Designing a minibinder against a Bacteroidota isomerase-domain protein

The target is a glucosamine/galactosamine-6-phosphate isomerase domain-containing protein from Bacteroidota. Its site is mostly helical, with neighbouring strand and loop residues.

Target sequence: MEGLMRFSDRESAVQALYERMALIIHQACLSHGSASVLLSGGSTPLPVYEKLFQSNIDFGQTRFGLVDDRFVPLNHPSSNEGNLRNLFKHRTDVHFVGMVSDPENYAGSIEHCAADYQPFHHGTMAILGMGNDGHFASLFPSDEPSMEGLTAKHPGIIGTNAPSDPRQRISTNLALLLSFQHRILFITGEDKLVKLEQSKQELTPIAYIFDELTEIYYAP

Starting minibinder, 91 residues: MITYEEYAEKRAKELIDEYAKENGIELSEEEKEEALEYFLELEKRFPDLIEIFKEPGNYDAEYQKTLRGKLLEEMLQSIVQAAVQEVLKNR

The two are predicted to dock like this:
Amino acid sequence: MEGLMRFSDRESAVQALYERMALIIHQACLSHGSASVLLSGGSTPLPVYEKLFQSNIDFGQTRFGLVDDRFVPLNHPSSNEGNLRNLFKHRTDVHFVGMVSDPENYAGSIEHCAADYQPFHHGTMAILGMGNDGHFASLFPSDEPSMEGLTAKHPGIIGTNAPSDPRQRISTNLALLLSFQHRILFITGEDKLVKLEQSKQELTPIAYIFDELTEIYYAP
Amino acid sequence: MITYEEYAEKRAKELIDEYAKENGIELSEEEKEEALEYFLELEKRFPDLIEIFKEPGNYDAEYQKTLRGKLLEEMLQSIVQAAVQEVLKNR
Repeated sequence: MEGLMRFSDRESAVQALYERMALIIHQACLSHGSASVLLSGGSTPLPVYEKLFQSNIDFGQTRFGLVDDRFVPLNHPSSNEGNLRNLFKHRTDVHFVGMVSDPENYAGSIEHCAADYQPFHHGTMAILGMGNDGHFASLFPSDEPSMEGLTAKHPGIIGTNAPSDPRQRISTNLALLLSFQHRILFITGEDKLVKLEQSKQELTPIAYIFDELTEIYYAP
Repeated sequence: MITYEEYAEKRAKELIDEYAKENGIELSEEEKEEALEYFLELEKRFPDLIEIFKEPGNYDAEYQKTLRGKLLEEMLQSIVQAAVQEVLKNR
């Protein structure tokens, strides 16, 4: 599997991915004067983000956003934006762009997010996870809007439907993620690795991006 | 034992020659000195990132094979590329 890095434990993978993210941000700031980074939520990458936001790296030239979010208020425990903002409350140099502008207006939030996310087109780095069903971002199997997100030709933001609550999602589409310079998958646990290896045979959503992943970080 | 600063400067001199060769660029000795000066100035802009990769006294062949050693090499290459491009821009 091209780009796969296997780590003996989760802490080693977390440290290595943190160091890699720091380097990629530096290279973008050096080469282009700015970096743009999309983050996935969930428990797997959070320790990486903790290291990143506790570091002394200057983020003044970096824009952060999300790969996807749940359509819920910012203080809801399922909000990816809320969980990430807790990690950098102590910093004044983090520019973070959320996806849910109005938690009472789904269509309006999607439209507003599409406008707000234009600066992320052709961005620096996207950090991805994978679910037990092979989804990435909020692009789910057996969900018609998700299939449109996997096949659309132009970068965009879409609303999709998860198989469980919170069901309404706001997600980057595949084309937007493909526009990034780096697409890094971080997964833990052997069941996730098996699911990834079987993705093309099962035609799960991750299969649509599999050959375009630039790096894969895995720990048991 | 060699410090990060001693290693990085030594490696940057080698990388300037390697980058020029790989890209068909001919640099005078004065231009190589200018590229090294730009390298050192650019390095100073990112002291917190460099702190991640500092290793006291151990930048040997075994370190260079580690993931962190490979990332450090990639970082130095990026700074050298920017430094050489600055020299070329001022021609």

All structures and binding outcomes here are computed predictions rather than measurements. Each mutant makes its substitutions in the binder, building on the best design so far.

Problem 1. Binder L49 rests against target A22, L23 and H26. Would L to R at position 49 be a step backward?

Solution. Yes, predicted binding worsens greatly, and no reliable pose emerges. A long, charged side chain probably suits this largely nonpolar patch poorly. The starting design stays.

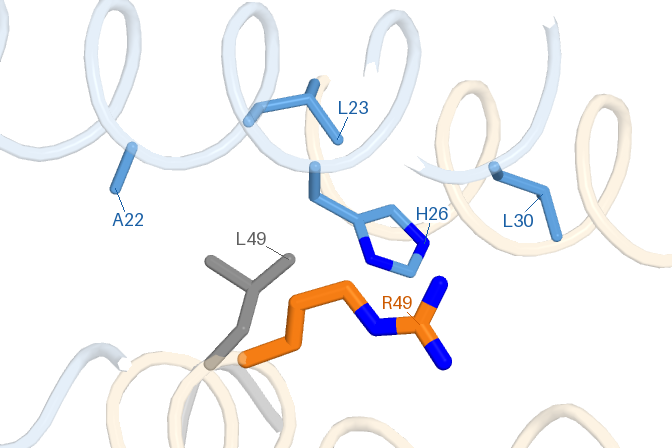
L to R at position 49, overlaid on the earlier pose, with the old side chain gray, the new one orange and target A22, L23, H26 and L30 blue. The close-ups each come from a single predicted structure, whose polar contacts are dashed; the text counts only contacts that most of the models share.

Problem 2. Binder L71, in helix 4, touches target E19, R20 and L23. Does L to V at position 71 disrupt association?

Solution. Yes, predicted association is severely disrupted, and the binder cannot be placed with confidence. Valine is also nonpolar, but may be too short and less suited to a helix. Leucine stays.

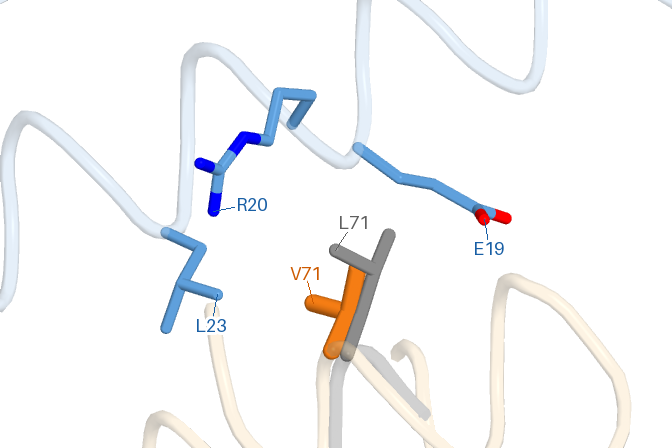
L to V at position 71, with target E19, R20 and L23.

Problem 3. Binder F46 contacts target H26 and C29, while binder P47 has no steady partner. What do F to Y at position 46 and P to S at position 47 do to the strength of the complex?

Solution. They greatly weaken the modelled complex and are dropped. Y46 meets target H26 and L30, S47 makes no steady contact, and binder L71 loses target R20. The added hydroxyl may shift the packing, though this mutant cannot separate the substitutions.

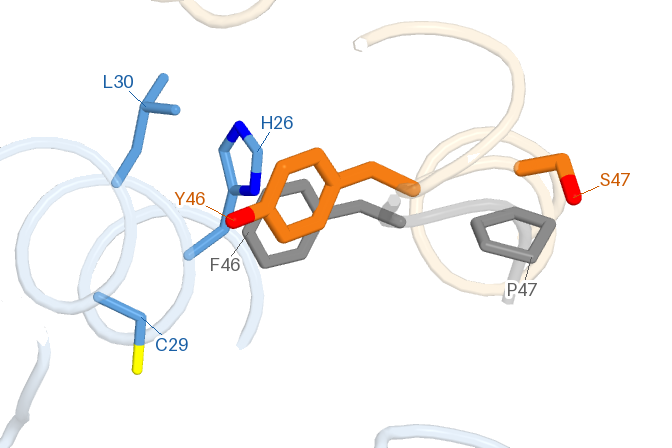
F to Y at position 46 and P to S at position 47, with target H26, C29 and L30.

Problem 4. Binder L49 touches target A22, L23 and H26. Binder E74 forms a salt bridge with target R20, hydrogen-bonds to Q27 and lies against L23 and Q27. What's the binding verdict on L to H at position 49 with E to I at position 74?

Solution. Unfavorable: predicted binding is much weaker, with no dependable pose, so neither is kept. Histidine adds polarity to a nonpolar contact and isoleucine cannot make glutamate's polar bonds, so either could be responsible.

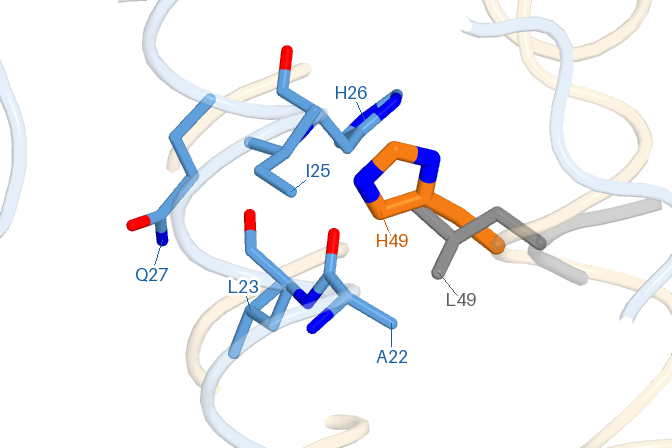
L to H at position 49, overlaid on the earlier pose, with target A22, L23, I25, H26 and Q27.

Problem 5. Binder L49 sits on target A22, L23 and H26, and binder L67 on target strand residues M5 and F7. Would L to F at position 49 with L to P at position 67 be a step backward?

Solution. No, the prediction is more like standing still, and the pair is not adopted. F49 contacts target A22, I25, H26 and I57, while P67 loses the strand. The larger nonpolar ring may offset that loss.

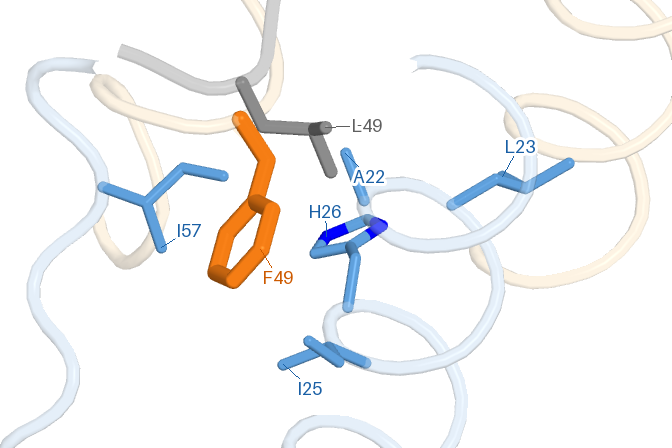
L to F at position 49, with target A22, L23, I25, H26 and I57.

Problem 6. Binder A82 touches target L30. Does A to G at position 82 disrupt association?

Solution. Yes, predicted association weakens, so alanine stays. Glycine makes no steady contact, presumably for want of the methyl group, and may also loosen helix 4.

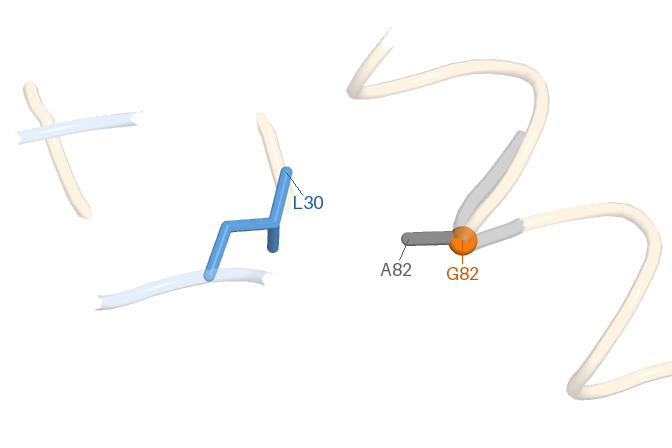
A to G at position 82, with target L30.

Problem 7. Binder G57 lies in a loop without steady target contact. What does G to F at position 57 do to the strength of the complex?

Solution. It strengthens the modelled complex and is carried forward. F57 has no steady target partner either, so direct contact does not explain the gain. Elsewhere, among other shifts, the backbone of binder D48 gains a hydrogen bond to target N56, and binder L42 loses its packing against target L30.

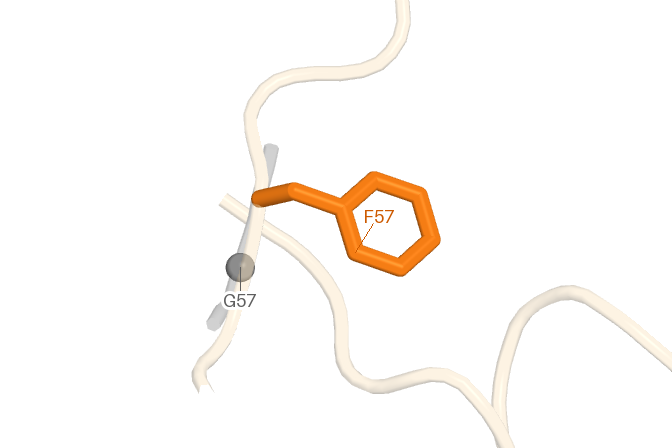
G to F at position 57, with the old binder overlaid on the new pose.

Problem 8. Binder R68 forms a salt bridge with target E19, and binder E74 engages target R20, L23 and Q27. What's the binding verdict on R to F at position 68 with E to M at position 74?

Solution. Unfavorable: predicted binding is far weaker, the pose is uncertain, and both are discarded. Removing both salt bridges is a likely cause, though the share of each is unknown.

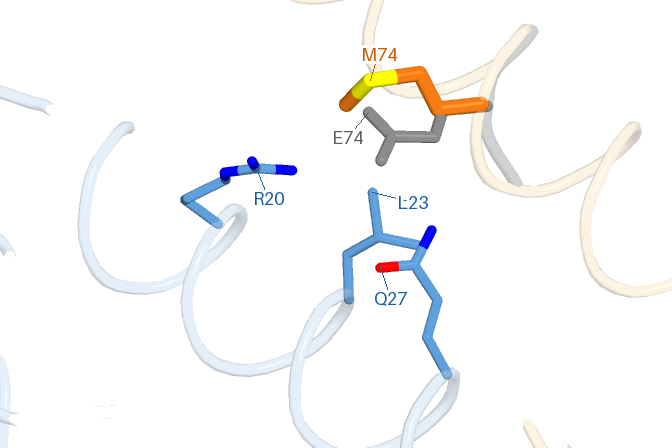
E to M at position 74, overlaid on the earlier pose, with target R20, L23 and Q27.

Problem 9. Binder L67 contacts target M5 and F7, and binder I79 grazes target L30. Would L to D at position 67 with I to Q at position 79 be a step backward?

Solution. Yes, predicted binding worsens sharply, and neither is kept. D67 only brushes target F7, while Q79 hydrogen-bonds to target H26, which loses its contacts with binder D48. Charge beside the nonpolar strand residues, or the exchange of partners, may be to blame.

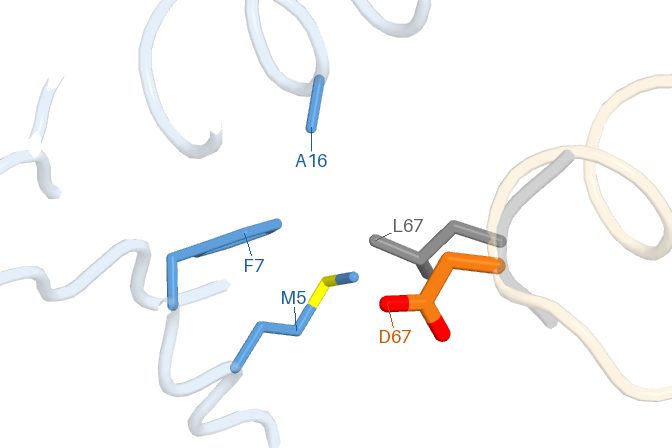
L to D at position 67, with target M5, F7 and A16.

Problem 10. Binder F46 now lies against target H26 and L30, and binder E74 against target R20, L23 and Q27. Do F to N at position 46 and E to K at position 74 disrupt association?

Solution. Yes, predicted association suffers severely, leaving no trustworthy pose, and both are rejected. Asparagine gives up the aromatic surface and lysine may repel target R20; either could contribute.

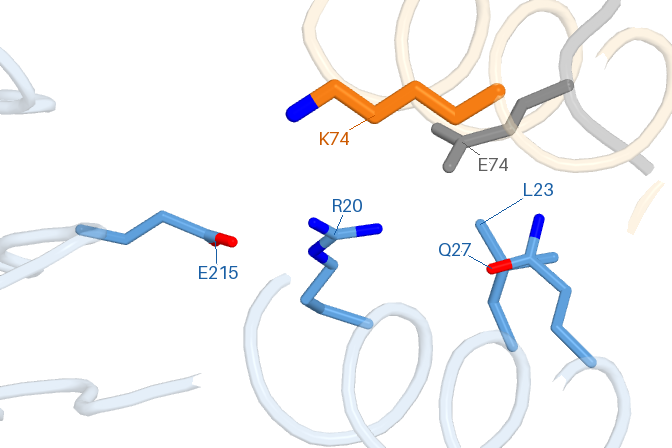
E to K at position 74, with target R20, L23, Q27 and E215.

Problem 11. Binder A8, in helix 1, has no steady target contact, and binder P47 now touches target N56. What do A to S at position 8 and P to S at position 47 do to the strength of the complex?

Solution. They strengthen the modelled complex, and both are carried forward. S47 hydrogen-bonds to target N56, while S8 finds no steady partner. That bond may help, but neither substitution is tested alone. Serine's acceptance here suggests that Y46 was the trouble in mutant 3, although the backgrounds differ.

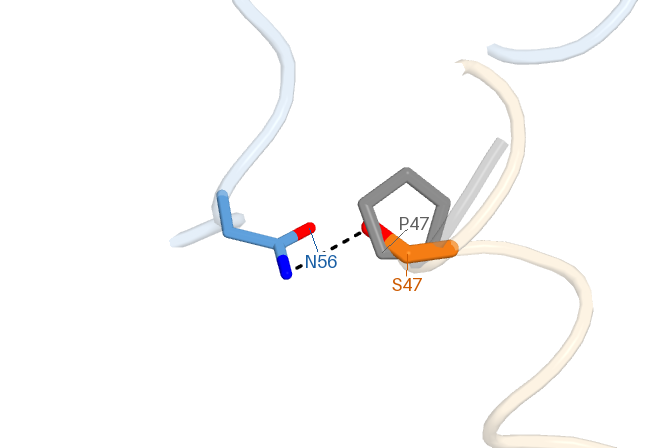
P to S at position 47, with target N56.

Problem 12. Binder L42 only skims target L30. What's the binding verdict on L to Y at position 42?

Solution. Indifferent: predicted binding shows no real change, so leucine stays. Y42 settles against target L30, but binder S47 and D48 lose their hydrogen bonds to target N56, perhaps cancelling the benefit.

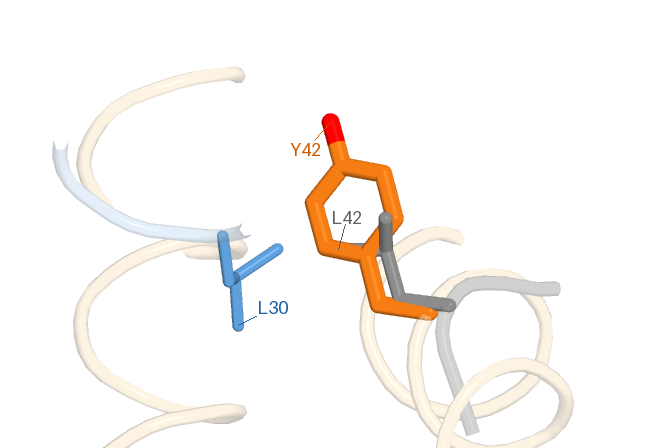
L to Y at position 42, with target L30.

Problem 13. Binder L42 still skims target L30, and binder E55 has no steady target contact. Would L to Y at position 42 with E to K at position 55 be a step backward?

Solution. No, it is a predicted step forward, and both join the best design so far. Y42 again meets target L30, and the bonds to target N56 are again lost. Binder F46, L71 and S78 gain packing against target L23, R20 and Q27, respectively. Comparison with mutant 12 credits K55, at least alongside Y42. It makes no steady contact, so it may act indirectly, perhaps through charge.

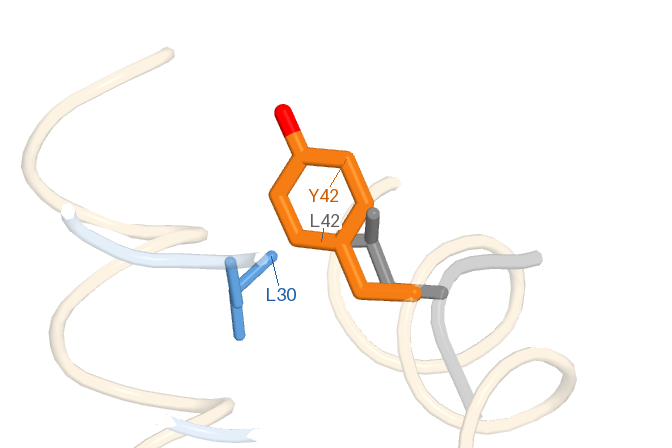
L to Y at position 42, beside target L30.

Problem 14. Binder L49 contacts target E19, A22, L23 and H26, and binder S78 touches and hydrogen-bonds to target Q27. Do L to A at position 49 and S to R at position 78 disrupt association?

Solution. Yes, predicted association is badly disrupted, with no convincing pose, and both are dropped. Alanine may leave a hollow, while arginine may crowd a spot that fits serine.

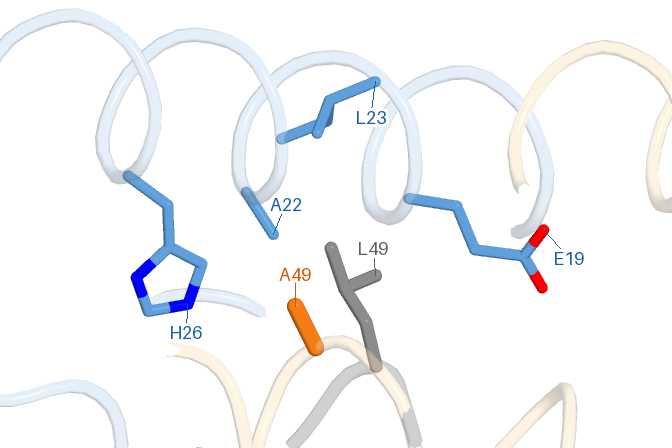
L to A at position 49, overlaid on the earlier pose, with target E19, A22, L23 and H26.

Problem 15. Binder L71 lies against target E19, R20 and L23. What does L to E at position 71 do to the strength of the complex?

Solution. It weakens the modelled complex and is not kept. E71 still reaches target L23 but sits near target E19, where like charges probably repel. That reach may explain why it costs less than valine did in an earlier background.

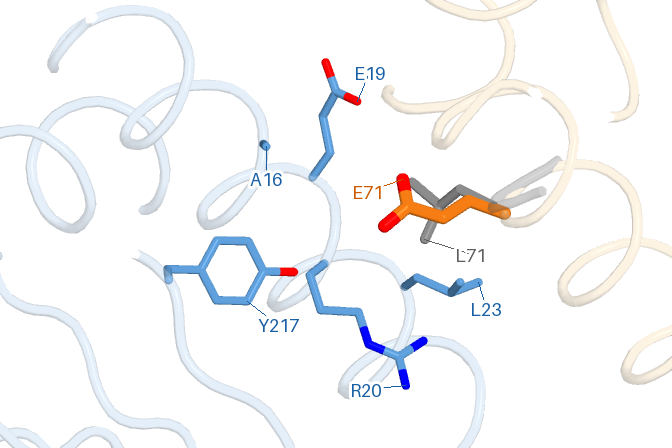
L to E at position 71, with target A16, E19, R20, L23 and Y217.

The best design overall is mutant 13, which differs from the start in carrying S8, Y42, S47, K55 and F57. Its predicted binding is far better, and its interface is modelled with confidence.

Final sequence: MITYEEYSEKRAKELIDEYAKENGIELSEEEKEEALEYFLEYEKRFSDLIEIFKKPFNYDAEYQKTLRGKLLEEMLQSIVQAAVQEVLKNR

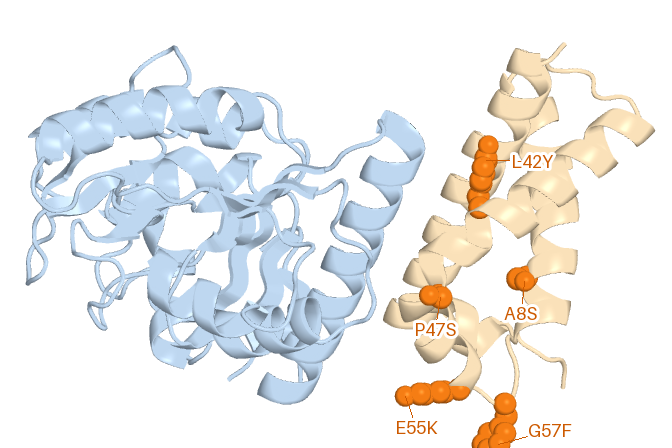
The final complex, with the target pale blue, the binder pale orange and side chains that differ from the start as orange spheres.

The predictions favor a binder whose helices 2 and 4 cover target A22, L23, H26 and L30 with nonpolar side chains: a large one at position 49, phenylalanine at 46, leucine at 71 and alanine rather than glycine at 82. Binder Y42 and M75 extend this surface, and L67 covers target M5 and F7. Around it, they favor binder R68 and E74 opposite target E19 and R20, and a small polar S78 beside target Q27, though this evidence comes from paired substitutions.

They disfavor charge or shortened side chains at binder positions 49 and 71, and combinations that remove the salt bridges. Positions without steady target contact, such as binder 55 and 57, can also improve predicted binding.